Our target is an archaeal putative phage metallopeptidase domain-containing protein.

Target sequence: MIEYFDAPDIKRRITEITELLRFDHVDLNRIYCVRSRGSDAKRTIARIHGLGKIWQEAMRMEPTYIVEVIHELFDYYPVEAQDRTLIHEMMHIPQGFRGGFRHHKDHVTRDNVDTWYRRLCTRRVEQGKE

Starting nanobody, numbered sequentially along the chain: EVQLVESGGGLVQPGGSLRLSCAASGFTVSDFSMHWVRQAPGKGLEWIGRIDTGGSTLYAPSLKSLVTISRDNSKNTLYLQMNSLRAEDTATYYCVRLDLDDSLEAFSHWGQGTTVTVSS

Predicted structure:
């Protein structure tokens, strides 16, 4: 049976990523972060969930996302791979924050996560200089 | 079809050395961040290290003097060299490809594993 826990550590990391990479389209008040345990997903490290359009219309809710990290895999990877994974999930959020998902293919190349990760590393250094 | 097949496991004496292989098919190993992880009996996963697309390696701090990850692009094969083996290195060893492509899930492909037993 899968159990879900609030993941404030992941929220802090996503907040840093969003700010340093200037993902200005992301409304952090509408991003929730959870950690799951007891999943039988033997190959999944993280996933992003989006509130479906029917729920948004029926309940008059704005677009909302959940970033889930799977304890059994995510927590055993080094920080570099964890950061790349979180960037990967954030890249599925569309530019207008209007709901749904966007695909990495719309971003041109398969190394887009690598490009953003290198920028993150650079901007962490720059932040230390201010 | 992405496949990863580990080999080279077996019984080895303490203090010995062993090289594990991971033959890849369906993709080019140098195009991905490739990782080694292990699982000792009754324990959780332990990340060992990775080699990235540029050939740069990173290792778990407790293991970095004992292991080396390399690849042979002509054979599409990933290697894990282990030295000064100890009983606590007894585990099933997996090679893993991290997938951060167009899926909503961050995904990993795993081999079936190869078992290393360190015993006198």
């Amino acid at each position: 049976m899968i159990e879900y826990f609030d993941a404030p550590d992941i929220k802090r990391r996503i907040t840093e990523i969003t700010e340093l990479l200037r993902f200005d389209h992301v409304d952090l008040n509408r991003i929730y972060c959870v950690r799951s345990r007891g999943s039988d997903a033997k190959r999944t490290i993280a996933r992003i969930h989006g509130l479906g359009k029917i729920w948004q219309e029926a309940m008059r809710m704005e677009p909302t996302y959940i970033v889930e990290v799977i304890h059994e895999l995510f927590d055993y990877y080094p920080v570099e791979a964890q950061d790349r994974t979180l960037i990967h999930e954030m890249m599925h959020i569309p530019q207008g924050f209007r709901g749904g998902f966007r695909h990495h293919k719309d971003h041109v190349t398969r190394d887009n996560v690598d490009t953003w990760y290198r920028r993150l590393c650079t901007r962490r250094v720059e932040q230390g200089k201010e | 079809e992405v496949q990863l097949v580990e080999s080279g496991g077996g019984l080895v004496q303490p203090g010995g050395s062993l090289r594990l292989s991971c033959a890849a098919s369906g993709f080019t190993v140098s195009d991905f961040s490739m990782h080694w992880v292990r699982q000792a009996p009754g324990k959780g996963l332990e990340w060992i290290g990775r080699i990235d697309t540029g050939g740069s390696t990173l290792y778990a701090p407790s293991l970095k003097s004992l292991v080396t990850i390399s690849r042979d692009n002509s054979k599409n094969t990933l290697y894990l060299q282990m030295n000064s083996l100890r009983a606590e290195d007894t585990a099933t060893y997996y090679c893993v490809r991290l997938d951060l492509d167009d899926s909503l899930e961050a995904f990993s492909h795993w081999g079936q594993g190869t078992t290393v037993t360190v015993s006198s």

Every structure and every effect on binding here comes from computation, not experiment.

## Mutant 1: L100T

We begin in the binder's CDR3 loop with L100T. Leu100 rests against Arg84, His88 and Val113, all in helices of the target. The swap is predicted to be harmful, so the starting design remains our baseline, the best design so far. The mutant cannot be placed reliably on the target, but threonine is probably too short and polar to cover this patch.

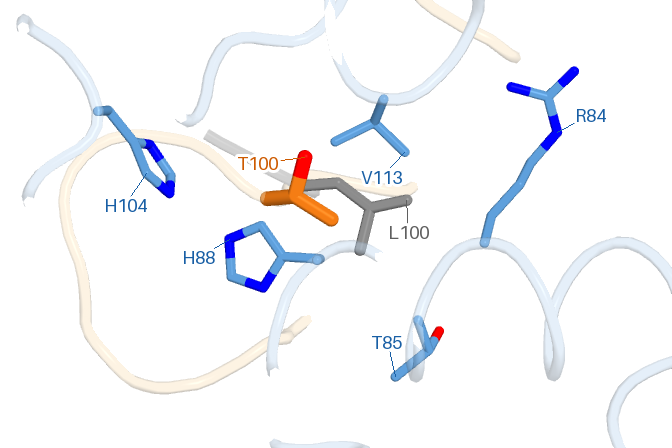
L100T near Arg84, His88 and Val113, with the old side chain gray, the new one orange and the target's residues blue. Each close-up shows one of several predicted models, with close polar atoms joined by dashes; some don't hold up in repeat predictions, and the text doesn't count them.

## Mutant 2: L104W

Further along CDR3 comes L104W. Leu104 forms a backbone hydrogen bond with the target's Ile48 and nestles among Ile48, His92 and Phe101. This too is predicted to be harmful. We have no trustworthy structure to inspect, though tryptophan may simply be too bulky for the space.

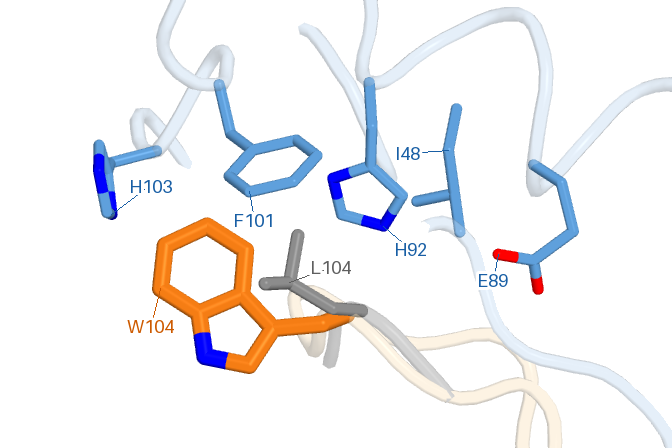
L104W among the target's Ile48, His92 and Phe101.

## Mutant 3: L58I+D102S

Now a pair, L58I+D102S. Leu58, in CDR2, only grazes the target's Glu80. Asp102, in CDR3, lies along the target's His103, His104 and Lys105, hydrogen bonding to His103 and the backbone of His104. Together the swaps are predicted to be harmful. No dependable pose emerges, and we cannot divide the blame between them.

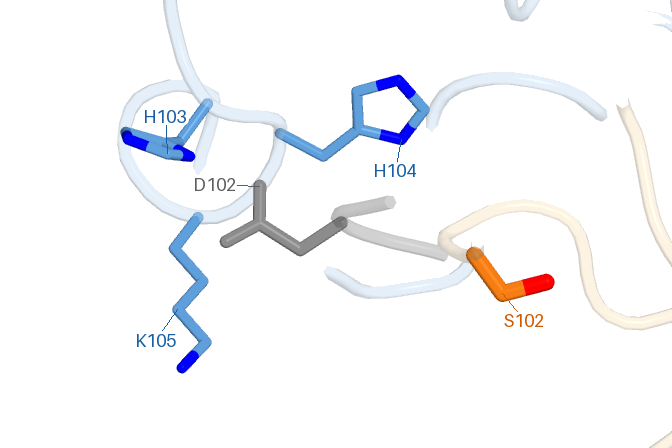
D102S laid onto the baseline's pose, beside the target's His103, His104 and Lys105.

## Mutant 4: L100Y+L104T

L100Y+L104T replaces two CDR3 leucines, one facing the target's Arg84, His88 and Val113, the other its Ile48, His92 and Phe101. The combination is predicted to be harmless but no improvement, so the baseline stands.

Tyr100 adds the target's Thr85 to the old contacts, Thr104 keeps leucine's partners, and the binder's Leu98 now meets the target's Tyr77. A gain at one position may offset a loss at the other, or both swaps may be neutral.

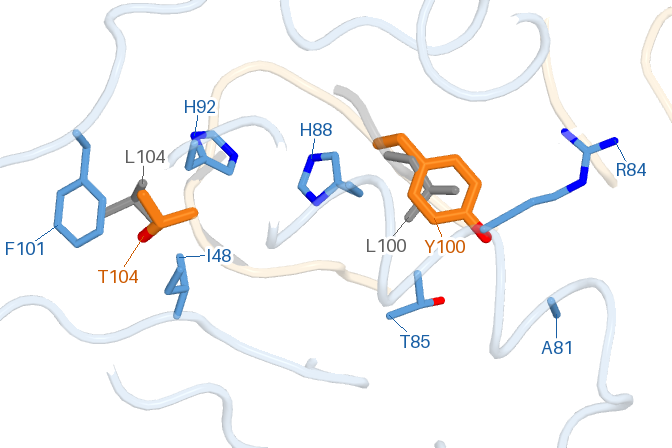
L100Y+L104T with the target's Ile48, Arg84, Thr85, His88, His92 and Phe101.

## Mutant 5: L100Y+D101N

What about L100Y+D101N? Leu100 sits on the helical patch we have just seen, while Asp101 hydrogen bonds through its backbone to the target's His88 and His104. This pair is predicted to be helpful, and both swaps enter the baseline.

Tyr100 covers the target's Arg84, Thr85, His88 and Val113, hydrogen bonds to Thr85 and the backbone of Ala81, and pairs its own backbone with that of Arg110. Asn101 keeps only the His88 bond. Nearby, the binder's Leu98 reaches the target's Tyr77, and its Asp102 gains a backbone bond to the target's Val108. A ring tipped with a hydroxyl plausibly suits this partly polar patch, although neither swap is tested alone.

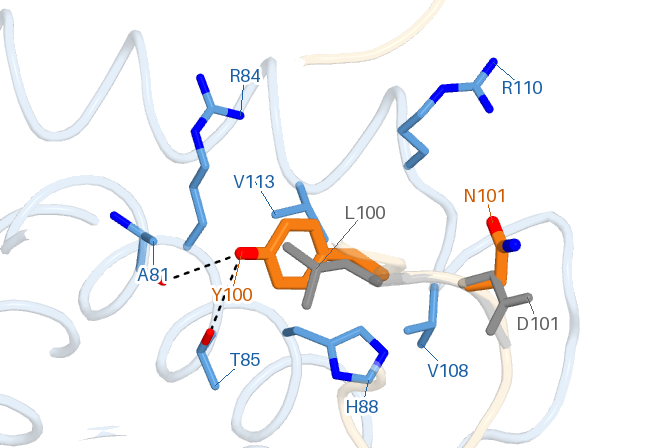
L100Y+D101N near the target's Ala81, Arg84, Thr85, His88 and Arg110.

## Mutant 6: R50K

We move to CDR2 for R50K, where Arg50 forms a salt bridge with the target's Glu80. The prediction is that the swap is harmful. Lysine still makes the bridge, so the contacts do not explain the result. Perhaps arginine's broader charged group holds the carboxylate in a better geometry.

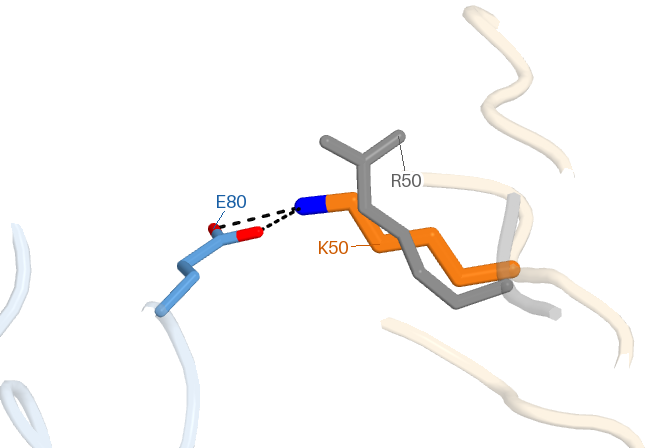
R50K opposite the target's Glu80.

## Mutant 7: Y100P+S103K

Back in CDR3, we have Y100P+S103K. Tyr100 spans the target's helical patch, and the backbone of Ser103 hydrogen bonds to the target's His88 and His92. This mutant is predicted to be very harmful, and its placement is uncertain. Proline removes the aromatic ring and constrains the loop, while lysine adds length and charge, so either could be responsible.

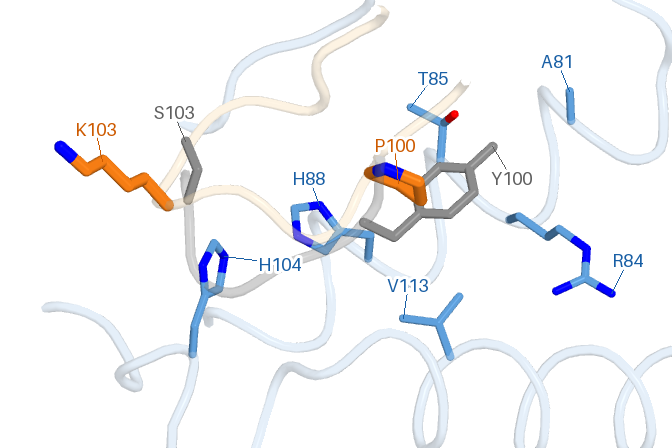
Y100P+S103K near the target's Arg84, Thr85, His88 and His104.

## Mutant 8: A106I

Next is A106I, also in CDR3. Ala106 pairs backbone to backbone with the target's Ile45 and Ala46, and its backbone also bonds to Glu89 there. Isoleucine is predicted to be severely harmful. Without a reliable pose we can only infer why: a backbone lying this close to the target's strand probably leaves no room for a branched side chain.

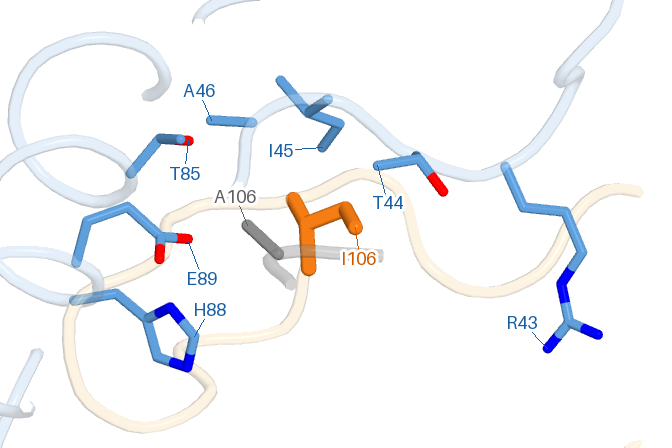
A106I laid onto the baseline's pose, with the target's Ile45, Ala46 and Glu89.

## Mutant 9: D102V

Consider D102V. In the current baseline, Asp102 leans on the target's Lys105 and shares a backbone hydrogen bond with its Val108. The swap is predicted to be highly harmful, and it yields no convincing complex. Valine removes a negative charge beside lysine and histidines, and its branching may also distort the loop.

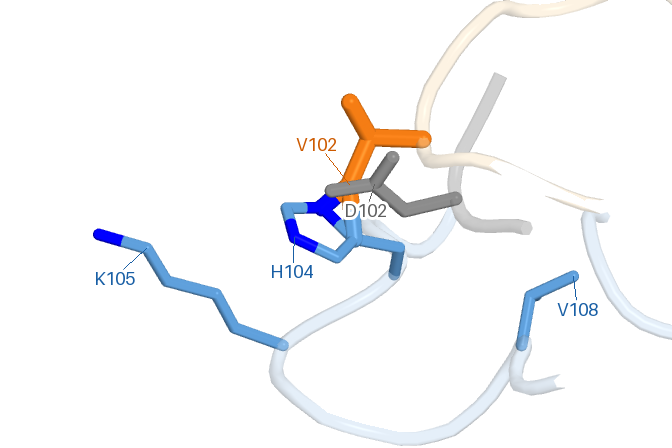
D102V beside the target's His104, Lys105 and Val108.

## Mutant 10: F107E

F107E changes a CDR3 phenylalanine that lies against the target's Arg43. Glutamate here is predicted to be helpful, and we carry it into the baseline.

Yet Glu107 only brushes the target's Arg43 and Ile45, with no salt bridge, so direct contacts do not account for the gain. An acid may just be more comfortable than a hydrophobic ring near the positively charged target loop that carries Lys42 and Arg43.

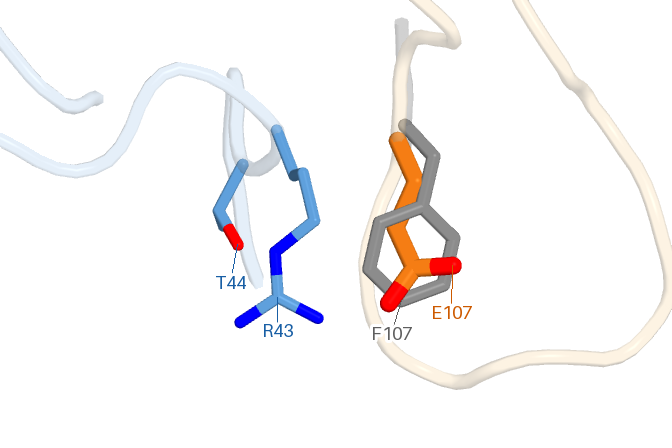
F107E next to the target's Arg43 and Thr44.

## Mutant 11: D102I+L104D

With D102I+L104D, we alter Asp102, which touches the target's Lys105 and Val108, and Leu104, which touches its Ile48, His92 and Phe101. The pair is predicted to be very harmful. The binder finds no well-defined position, and either swap could be mismatched, since one makes a polar site hydrophobic and the other does the reverse.

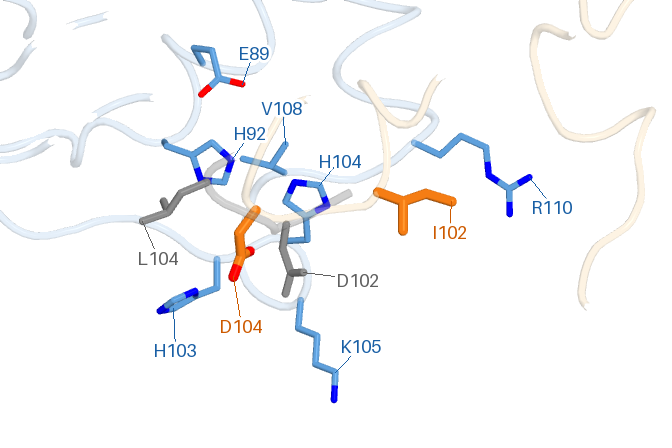
D102I+L104D with the target's Glu89, His92, Lys105 and Val108.

## Mutant 12: L104D

Now take L104D alone, removing the leucine from among the target's Ile48, His92 and Phe101. By itself it is predicted to be strongly harmful.

Asp104 keeps the backbone bond to Ile48 but loses the packing. The effect spreads: the binder's Tyr100 loses its bonds to the target's Thr85 and Arg110, and Asp102 loses its bond to the target's Val108 while gaining contact with His104. A charge in this largely hydrophobic site probably unsettles the loop.

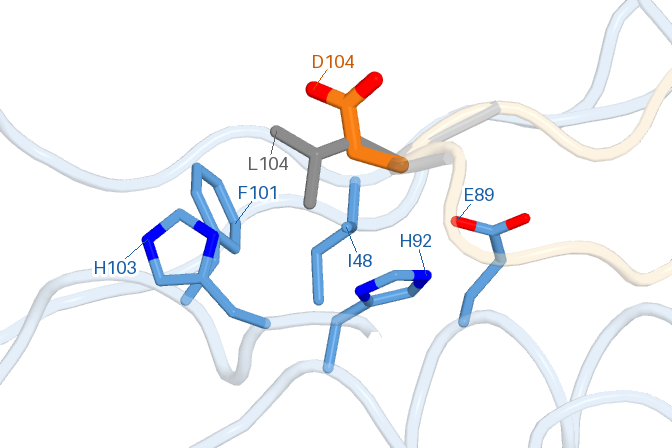
L104D among the target's Ile48, Glu89, His92 and Phe101.

## Mutant 13: D102I

The other half of that pair is D102I, at the aspartate beside the target's Lys105 and Val108. It is also predicted to be very harmful, so each swap does damage without the other. There is no reliable structure, but the result echoes valine and suggests that branched, hydrophobic side chains do not suit this position.

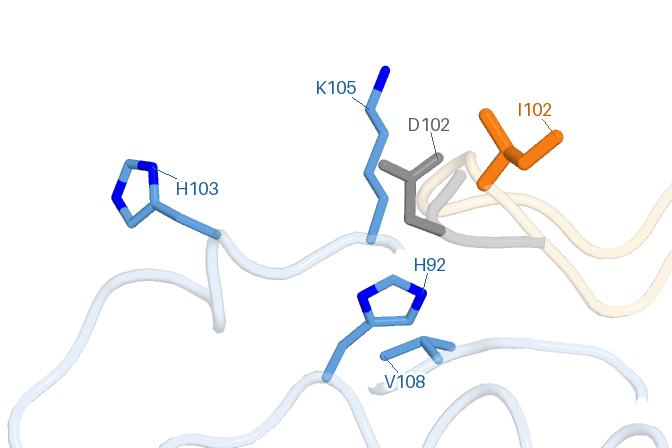
D102I near the target's His103, Lys105 and Val108.

## Mutant 14: S33Y

Over in CDR1, S33Y replaces a serine with no lasting contact to the target. This swap is predicted to be helpful and joins the baseline. Tyr33 settles against the target's Arg84, which the binder's Tyr100 also touches. The larger side chain apparently crosses a gap that serine cannot.

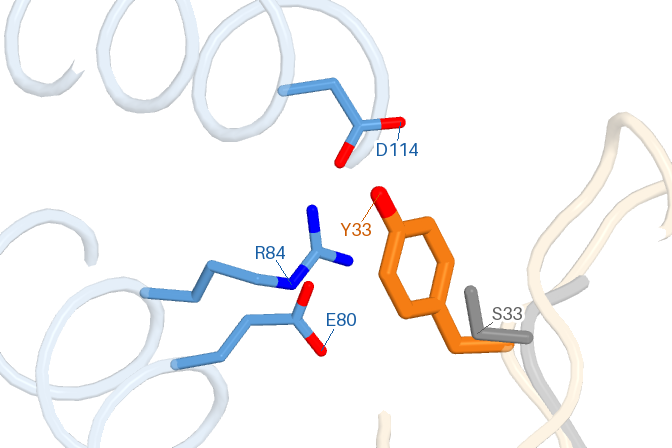
S33Y with the target's Glu80, Arg84 and Asp114.

## Mutant 15: Y100S

Y100S returns us to the tyrosine that covers the target's Arg84, Thr85, His88 and Val113 and bonds to its Ala81, Thr85 and Arg110. Serine is predicted to be severely harmful.

Ser100 merely skims the target's His88 and His104, and the binder's Asp31 and Phe32 lose their hold on the target's Arg110. As with threonine, a hydroxyl on a short side chain seems inadequate. Bulk here probably both fills the patch and helps seat CDR1.

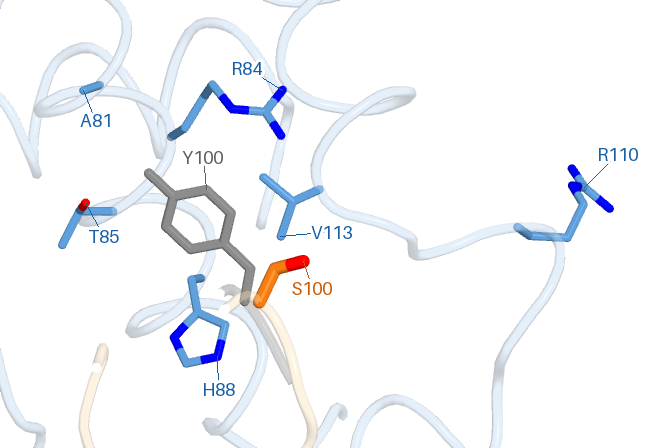
Y100S facing the target's Arg84, Thr85, His88, Arg110 and Val113.

## Mutant 16: S108E

S108E lies near the end of CDR3, where Ser108 touches the target's Ile45 and bonds to the backbone of its Arg43 through both backbone and side chain. The swap is predicted to be harmful, so serine stays.

Glu108 keeps the backbone pairing, contacts the target's Arg43, Ile45 and Tyr77, and hydrogen bonds to Tyr77. However, serine's side-chain bond disappears, and the binder's Asp102 and Trp110 part from the target's Lys105 and Leu73, respectively. Those losses seem to outweigh the local gains.

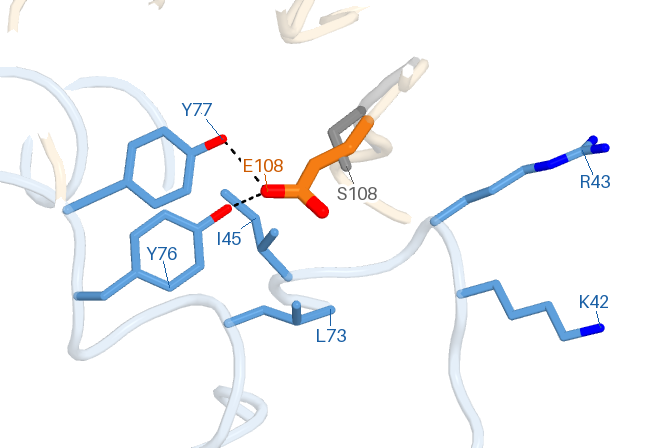
S108E near the target's Arg43, Ile45, Leu73 and Tyr77.

## What the predictions favor

The best design in the series carries S33Y+L100Y+D101N+F107E. It is predicted to bind far better than the start, with moderate confidence in the modelled interface.

Final sequence: EVQLVESGGGLVQPGGSLRLSCAASGFTVSDFYMHWVRQAPGKGLEWIGRIDTGGSTLYAPSLKSLVTISRDNSKNTLYLQMNSLRAEDTATYYCVRLDYNDSLEAESHWGQGTTVTVSS

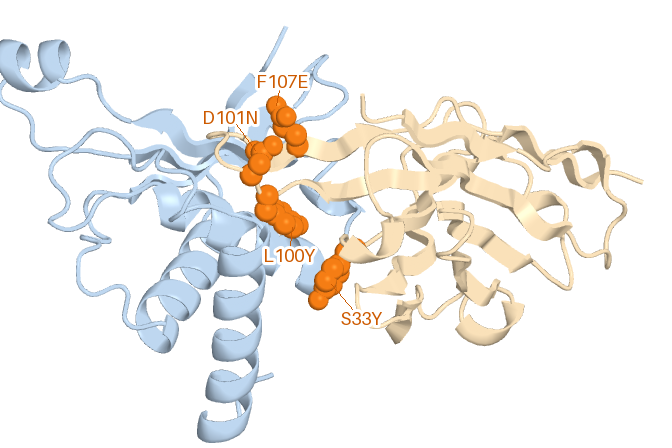
The whole final complex, with the target pale blue, the binder pale orange and the side chains that differ from the start as orange spheres.

So what does this target want? The predictions favor a binder whose CDR3 pairs its backbone, at positions 104, 106 and 108, with the target's stretch from Arg43 to Ile48. Alongside, the binder's Glu105 forms a salt bridge with the target's Arg47, and framework residues Leu45, Trp47 and Trp110 cover the target's surface from Leu73 to Pro78, although none of these four is varied here.

Among the binder's side chains, they favor tyrosine at 100, accompanied here by asparagine at 101, and another tyrosine at 33, both resting on the target's Arg84. They favor keeping leucine at 104, though threonine is tolerated when it arrives with Tyr100. The preferred charges are arginine at 50, aspartate at 102 and glutamate at 107, while 106 and 108 do best kept small, as alanine and serine.

They argue against short polar residues at 100, branched hydrophobic ones at 102, an acid or a bulky ring at 104, and lysine at 50. And at 106 and 108, where the two backbones run close together, they warn against adding bulk, even when a longer side chain picks up new contacts.